Engineer: How does a small protein grip a surface that mixes greasy side chains with polar groups, where displacing water can cost as much as it gains? Our target is the crossover junction endodeoxyribonuclease RuvC from a Chloroflexota bacterium.

Target sequence: MTALNGAIVLGVDPGTATLGFAIVADVGRGALRLIECGAVTTSPRDDLGSRLCALHDRLADVIARTRPTELAIERLFFSRNVTSALGVGQARGVAVLAAAQAGLTVHEYTPAEVKQAVAQYGNARKEQIQEMTRVILGLSDIPRPNDAADAAAIAICHQHSRRAQILTGRMGS

Starting 69-residue minibinder: QKVKVDLRDVVILYLYEYKGKPLLKMITKDGKFAFLPGPTKEEFLRIVRIAQDAGPEEMEKEEVKKFLQ

In silico complex, binder last:
């Protein structure tokens, strides 16, 4: 039975050069707390395998320390910029692999879904998303770096969406 | 700005403080989200009355009690 309270979610904003992550916990009745956040950066001068290993190992370490049960990750849509889409896809695959190895369930959200869940407008700008992330998590400052704030927004989207599904009897899960 | 969800479908209400004013987030049973910046106490109580599935337990939260005082 999925827990109504106390779920710990790993949010990931994937990228090969920079991958953002955030651990967001439901500390009771949907009140959310940011447990940890950060970014993994890699150099485009390093070989691809080493870059992907660095992403994997950092996520595996965060997962082992914070013990989330679910991964929330942004769904990649068709992109007109093939080069950026490829790097995002590679980083995304590594994040899903690290999560799956630790037994996390994987949940995907479009950028529009994250924006709608976190901000007043579905076309909200990045700065508005980051500010609402701060407000929803009860923080004095926007999480840094920006990629970590973006990952936190994805985790919030999942935390609130999953709670609504549980409360309505989980018929849509 | 008007609420863009059917209030009868709301299953979760969250009240946040933003720039010294309340901000209400609403989530419906079909997973839709709506925000209402700056509700008055009267507006909030009306919403709670209509959102029967969410309202009663929201009235027990400390941030709601503070807002209504």
């Amino acid at each position: 039975m999925t827990a109504l309270n106390g779920a710990i979610v790993l949010g990931v904003d994937p990228g090969t050069a920079t991958l953002g992550f955030a651990i967001v916990a439901d500390v009771g009745r949907g009140a959310l707390r940011l447990i940890e956040c950060g970014a993994v950066t890699t150099s485009p001068r390093d070989d691809l395998g080493s870059r992907l290993c660095a992403l994997h190992d950092r996520l595996a370490d965060v997962i082992a320390r914070t013990r989330p049960t679910e991964l929330a990750i942004e769904r990649l849509f068709f992109s007109r910029n093939v080069t950026s889409a490829l790097g995002v896809g590679q980083a995304r695959g590594v994040a899903v692999l690290a999560a799956a190895q630790a037994g996390l369930t994987v949940h995907e959200y479009t950028p529009a879904e994250v924006k709608q869940a976190v901000a007043q407008y579905g076309n909200a700008r990045k700065e508005q998303i980051q500010e609402m992330t701060r407000v929803i998590l009860g923080l004095s400052d926007i999480p840094r770096p920006n990629d970590a704030a973006d990952a936190a927004a994805i985790a919030i989207c999942h935390q609130h969406s999953r709670r609504a599904q549980i409360l309505t009897g989980r018929m849509g899960s | 700005q008007k609420v863009k969800v059917d209030l009868r479908d709301v299953v979760i209400l969250y009240l946040y403080e933003y720039k010294g004013k309340p901000l209400l987030k609403m989530i419906t049973k079909d997973g839709k989200f709506a925000f209402l910046p700056g509700p008055t106490k009267e507006e909030f109580l009306r919403i709670v009355r209509i959102a029967q599935d969410a309202g009663p337990e929201e009235m027990e939260k400390e941030e709601v009690k503070k807002f209504l005082q």

Analyst: The binder lays three strands against target helices and neighbouring loops. All structures and binding effects here are computed, so they may be mistaken. Each mutant is compared with the baseline, the best design so far.

Engineer: What does changing the binder's phenylalanine 33 to histidine do?

Analyst: It is predicted to be tolerated, and the baseline stays. Phe33, on the third strand, rests on target Gln116 and Ala117. Histidine keeps those contacts, reaches target His160, and hydrogen-bonds to Ser161 and, through a backbone contact, Gln116. The cost of shedding water may offset these additions.

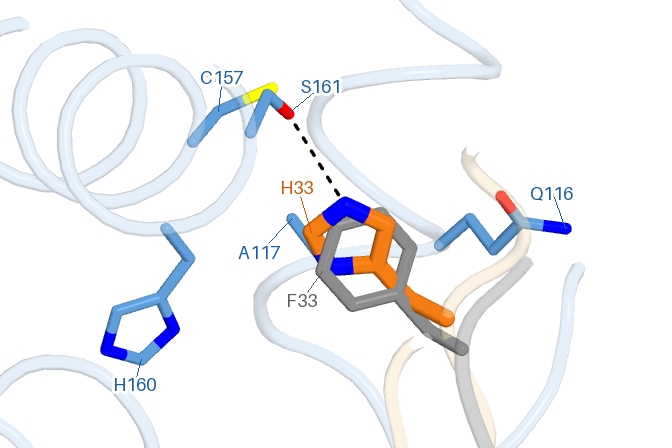
Phenylalanine 33 to histidine near target Gln116, His160 and Ser161, with the old side chain gray, the new one orange and target residues blue. Throughout, dashed lines are the polar contacts of just the one model drawn; the text goes by what most predictions agree on, which may be fewer bonds.

Engineer: And phenylalanine 33 to leucine?

Analyst: That is predicted to be severely damaging, with no reliable binding arrangement. Leucine is hydrophobic but branched, so the surface at target Gln116 and Ala117 may need a flat ring.

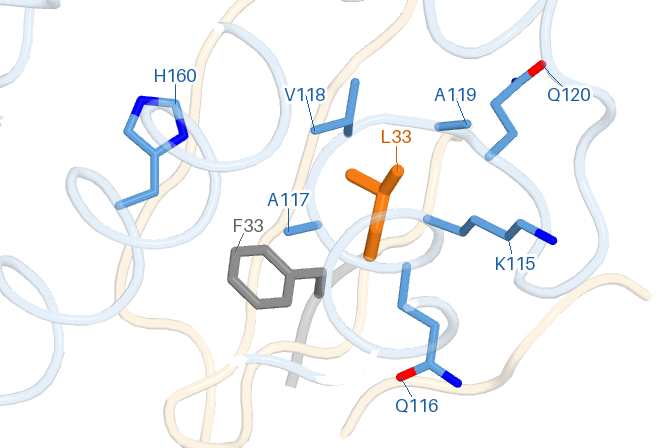
Phenylalanine 33 to leucine, overlaid on the baseline pose near target Gln116 and Ala117.

Engineer: What about glutamate 58 to aspartate?

Analyst: The prediction is that it is damaging. Glu58, in a binder loop, has no consistent partner, and aspartate only grazes target Arg163. The charge is unchanged, so reach or loop shape may matter, but the contacts don't settle it.

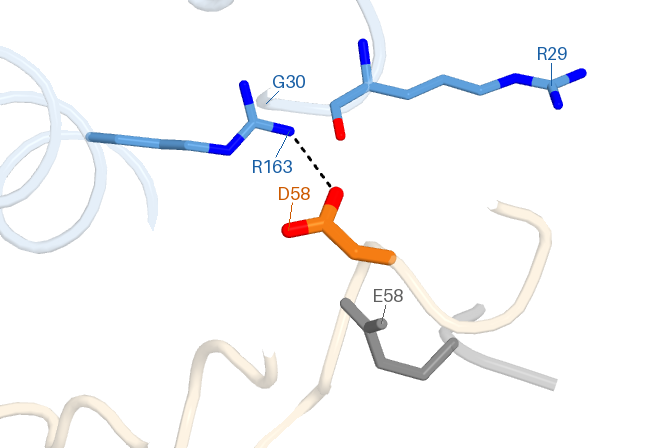
Glutamate 58 to aspartate, with target Arg29 and Arg163.

Engineer: Suppose we combine glutamine 1 to phenylalanine, isoleucine 27 to valine and phenylalanine 33 to tyrosine.

Analyst: Together they are predicted to be highly damaging, and the binder's placement becomes uncertain. Valine shortens a second-strand side chain lying on target His160, tyrosine adds a hydroxyl near target Gln116 and Ala117, and Gln1 only brushed target Tyr121. The blame can't be divided.

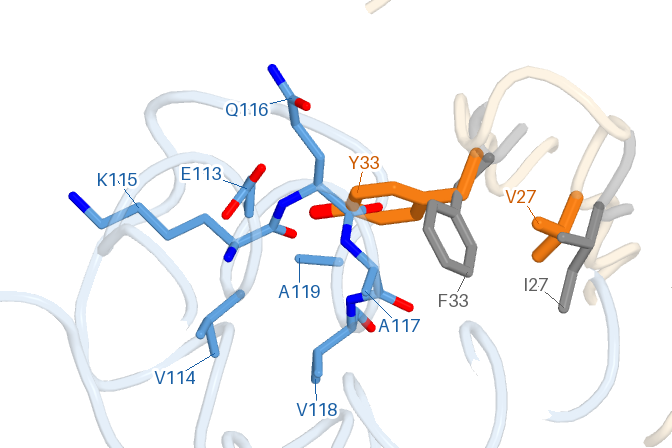
Phenylalanine 33 to tyrosine and isoleucine 27 to valine, overlaid on the baseline pose near target Gln116 and Ala117.

Engineer: How does leucine 23 to methionine fare?

Analyst: It is predicted to be very damaging, leaving no dependable complex. Leu23, on the second strand, sits against target Met132. Methionine is also greasy, but longer and more flexible, so leucine's compact shape probably matters.

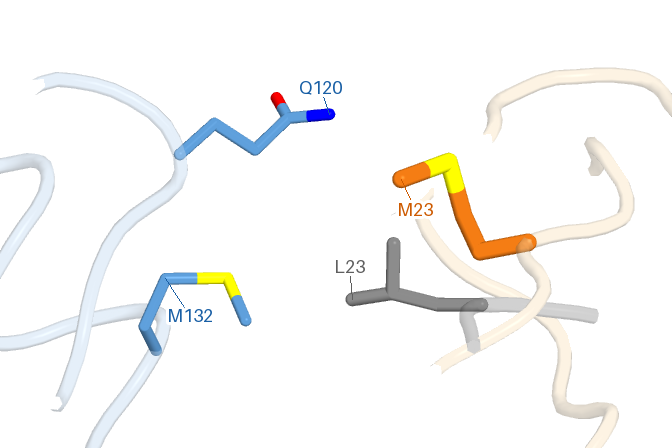
Leucine 23 to methionine, overlaid on the baseline pose beside target Gln120 and Met132.

Engineer: And proline 37 to phenylalanine?

Analyst: Heavily damaging, by prediction. Pro37, on the third strand, skims target Gln120. Phenylalanine finds no lasting partner, although the binder's Phe35 gains a backbone hydrogen bond with Gln120. Proline's backbone restraint may matter, since the contacts hardly explain the loss.

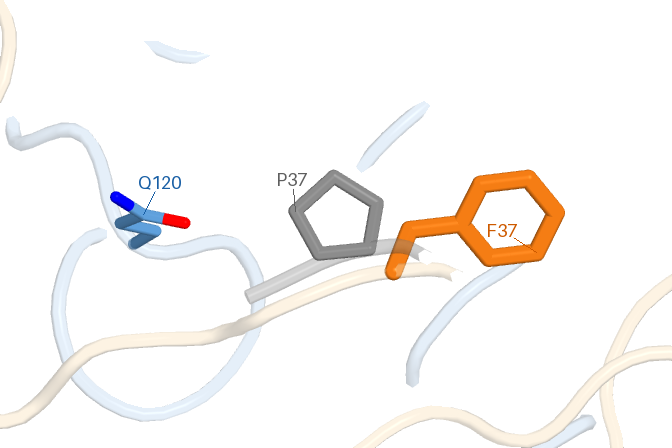
Proline 37 to phenylalanine, with target Gln120.

Engineer: What happens with isoleucine 12 to tryptophan?

Analyst: The mutation is predicted to be severely damaging. Ile12, on the first strand, nestles against Arg163, Ala164 and Leu167 of a target helix. The mutant has no trustworthy placement, plausibly because tryptophan's double ring is too bulky there.

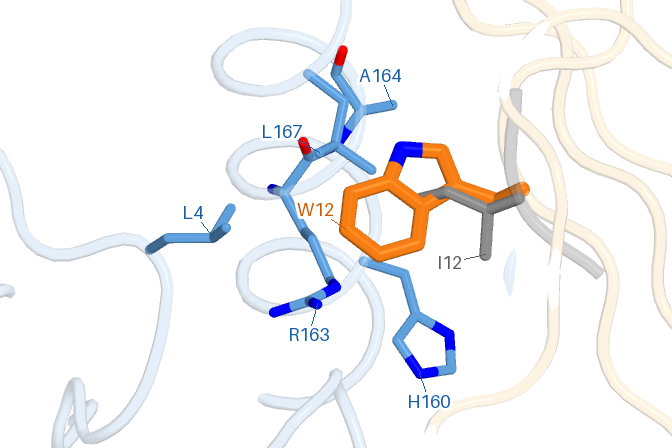
Isoleucine 12 to tryptophan, overlaid on the baseline pose near target Arg163, Ala164 and Leu167.

Engineer: Take glutamine 1 to isoleucine.

Analyst: This is predicted to be strongly damaging, with no convincing docked structure. Gln1, at the start of the binder chain, makes only glancing contact with target Tyr121, which doesn't account for so large an effect.

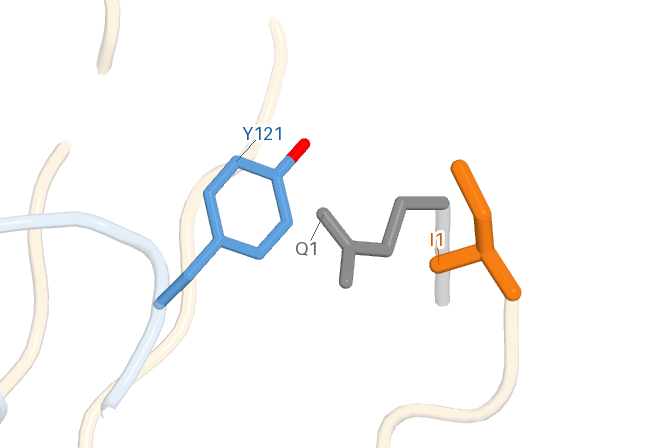
Glutamine 1 to isoleucine, overlaid on the baseline pose beside target Tyr121.

Engineer: What about phenylalanine 33 to leucine, phenylalanine 35 to tyrosine and lysine 61 to arginine?

Analyst: The combination is predicted to be very damaging, and its position on the target is unresolved. Phe35 covers target Ala117 through Gln120, while Lys61, in the binder's second helix, grazes target Arg29. Leu33 is severely damaging alone, so the other mutations can't be judged.

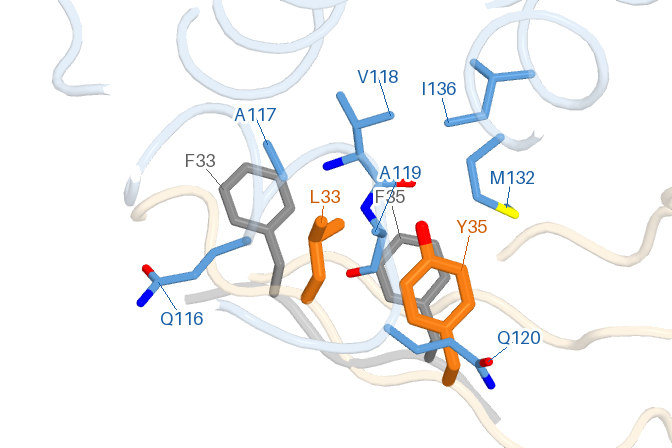
Phenylalanine 35 to tyrosine and phenylalanine 33 to leucine, overlaid on the baseline pose near target Ala117, Gln120 and Met132.

Engineer: And tyrosine 16 to proline, leucine 23 to valine and phenylalanine 33 to leucine?

Analyst: Severe damage is predicted, with no credible binding mode. Proline removes a ring from target Val135 and Ile136 and could disrupt the binder's first strand, while valine has less reach toward target Met132. Again, though, Leu33 could suffice.

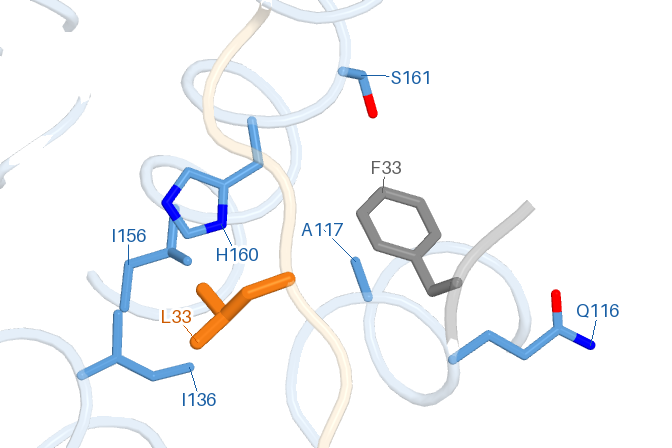
Phenylalanine 33 to leucine, overlaid on the baseline pose near target Gln116, Ala117 and His160.

Engineer: How about phenylalanine 35 to glycine?

Analyst: It is predicted to be greatly damaging, and no firm placement emerges. Glycine removes the ring spanning target Ala117, Val118, Ala119 and Gln120. That probably strips away an anchor and loosens the binder's third strand.

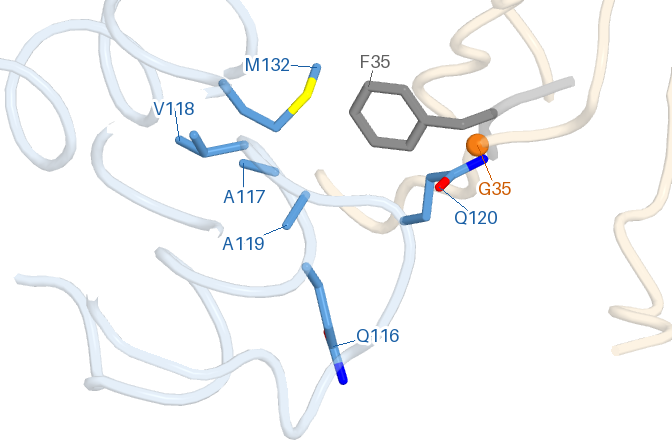
Phenylalanine 35 to glycine, overlaid on the baseline pose along target Ala117 through Gln120.

Engineer: Consider tyrosine 14 to phenylalanine, proline 37 to alanine and glutamate 58 to aspartate.

Analyst: This mutant is predicted to be highly damaging. On the first strand, Phe14 keeps tyrosine's contacts with target Gly30 and His160. Ala37 loses the light touch on target Gln120, Asp58 skims target Arg29, and binder Val11 leaves target Ala164. Asp58 is damaging alone, but the further loss can't be assigned.

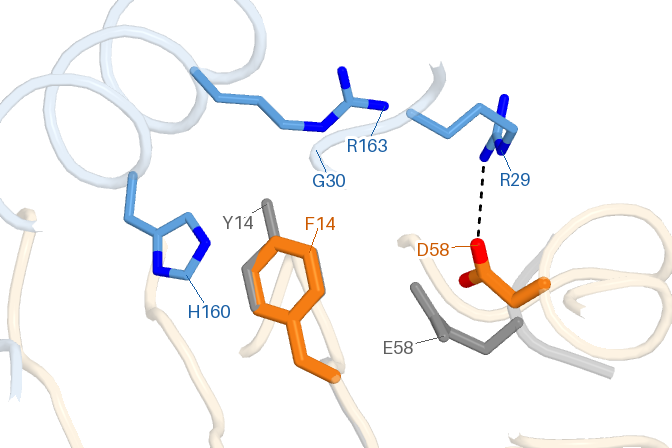
Tyrosine 14 to phenylalanine and glutamate 58 to aspartate, with target Arg29, Gly30 and His160.

Engineer: What does phenylalanine 33 to glutamate do?

Analyst: The prediction is strongly damaging, without a reliable complex. Glutamate replaces the ring against target Gln116 and Ala117 with a charge that is costly to bury. Like leucine, it lacks the flat ring that phenylalanine and histidine share, which may be the common cause.

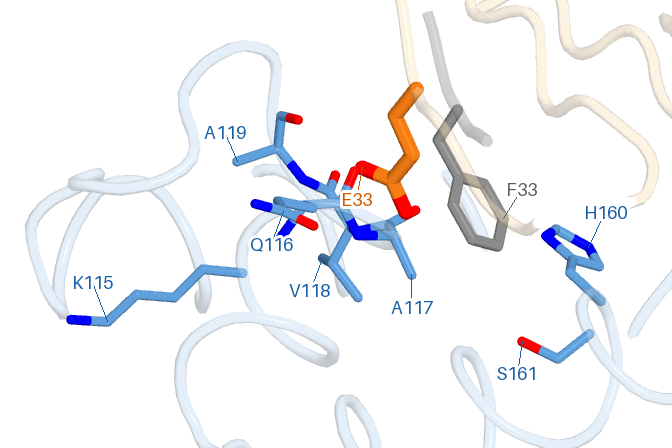
Phenylalanine 33 to glutamate, overlaid on the baseline pose near target Gln116, Ala117 and Ser161.

Engineer: And isoleucine 12 to leucine, phenylalanine 33 to histidine and glycine 55 to glutamate?

Analyst: These are predicted to be advantageous, and all three enter the baseline. Leu12 keeps target Arg163, Ala164 and Leu167, and His33 again hydrogen-bonds with target Gln116 and Ser161. Binder Ile27 gains target Ala164, and Phe35 gains target Met132. Loop position 55 has no stable partner before or after. His33 alone brings the same additions without an advantage, so Leu12, Glu55 or the combination presumably contributes.

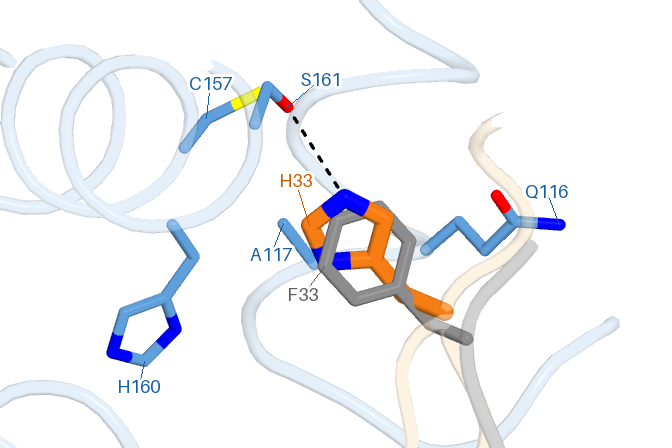
Phenylalanine 33 to histidine, with target Gln116, Ala117, His160 and Ser161.

Engineer: From there, what about tyrosine 16 to leucine, glutamate 17 to aspartate and lysine 29 to glutamate?

Analyst: They are predicted to be severely damaging, leaving the docking uncertain. Leucine offers target Val135 and Ile136 less surface, aspartate shortens a side chain that brushed Val135, and the binder loop's charge reverses beside target Thr168. Any of these could be responsible.

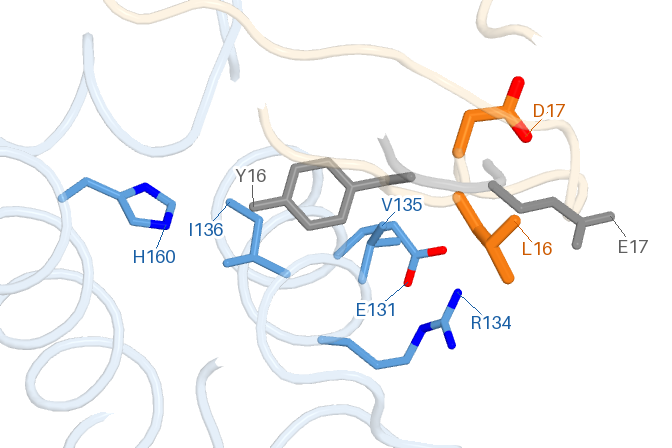
Tyrosine 16 to leucine and glutamate 17 to aspartate, overlaid on the baseline pose near target Val135 and Ile136.

Engineer: And tyrosine 14 to glutamine, tyrosine 18 to lysine and lysine 29 to glutamine?

Analyst: That set is predicted to be very damaging, with no well-defined complex. The first strand loses rings that lay on target Gly30 and His160 and on Met132 and Val135, while Lys29's partner was target Thr168. Polar replacements probably suit the greasy surfaces poorly, though no mutation is isolated.

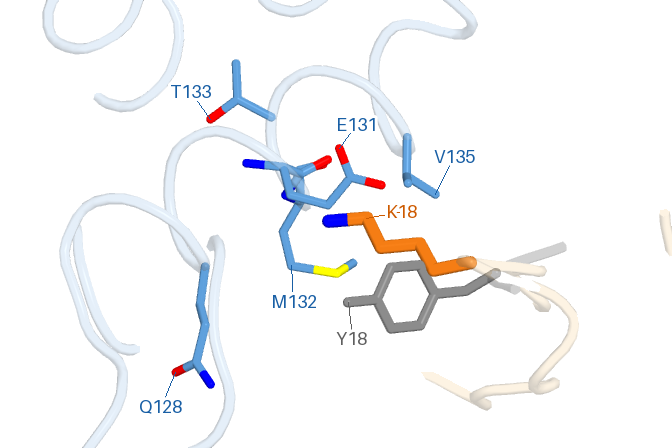
Tyrosine 18 to lysine, overlaid on the baseline pose near target Glu131, Met132 and Val135.

Engineer: How about tyrosine 14 to leucine, glutamine 52 to methionine and glutamate 57 to asparagine?

Analyst: This combination is predicted to be tolerated, so the baseline stands. Leu14 retains target Gly30 and His160, suggesting a ring is optional there. Position 52, in the first helix, stays without a regular partner, and Asn57 gives up a faint contact with target Arg29. Binder Glu58 gains target Leu167, while Leu12 loses target Ala164 and Asp53 loses target Met171.

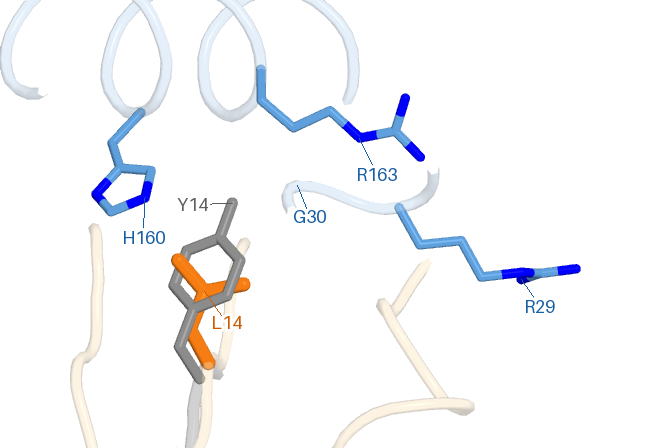
Tyrosine 14 to leucine, with target Gly30 and His160.

Engineer: What about glutamate 57 to alanine?

Analyst: It is predicted to be advantageous and joins the baseline. Glu57 only grazed target Arg29, and alanine has no persistent contact. Binder Glu58 settles onto target Leu167, while Asp53 leaves target Met171 and Glu60 loses its salt bridge to target Arg29. Trimming an acidic loop may help it sit better, but the previous mutant also gains the Leu167 contact, so that alone doesn't explain the benefit.

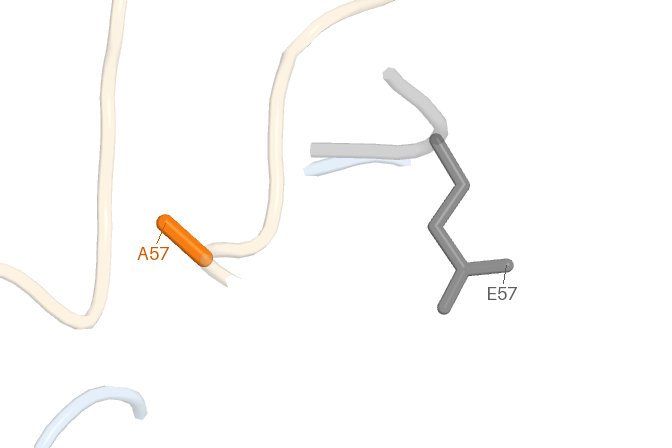
Glutamate 57 to alanine, with the old binder overlaid on the new pose and no target residue near enough to draw.

Engineer: Which design comes out best overall?

Analyst: This one, carrying Leu12, His33, Glu55 and Ala57. It is predicted to be strongly advantageous over the start, with a confidently modelled interface.

Final sequence: QKVKVDLRDVVLLYLYEYKGKPLLKMITKDGKHAFLPGPTKEEFLRIVRIAQDAEPAEMEKEEVKKFLQ

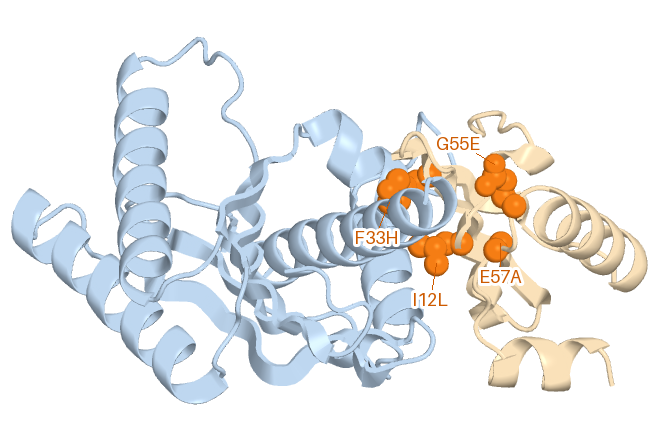
The final complex, with the target pale blue, the binder pale orange and side chains that differ from the start as orange spheres.

Engineer: So what does this target want from a binder?

Analyst: The predictions favor a closely fitted, largely hydrophobic sheet. Binder Val11, Leu12 and Ile27 supply modest aliphatic side chains to the target helix around Ala164. Tyr16 and Tyr18 cover target Val135, Leu23 meets target Met132, and Phe35 spans target Ala117 through Gln120. Position 14 appears to accept tyrosine or leucine against target Gly30 and His160.

Polar groups have specific partners. Position 33 favors a flat ring, with histidine also hydrogen-bonding to target Ser161. Binder Lys25 hydrogen-bonds to target His160 and the Ala117 backbone. In the loop, the predictions favor alanine at 57 and glutamate at 58, which ends up in a salt bridge with target Arg163.

They disfavor tryptophan at binder position 12, methionine at 23, leucine or glutamate at 33, glycine at 35 and aspartate at 58. They also favor leaving Gln1 and Pro37 alone, however little those touch the target.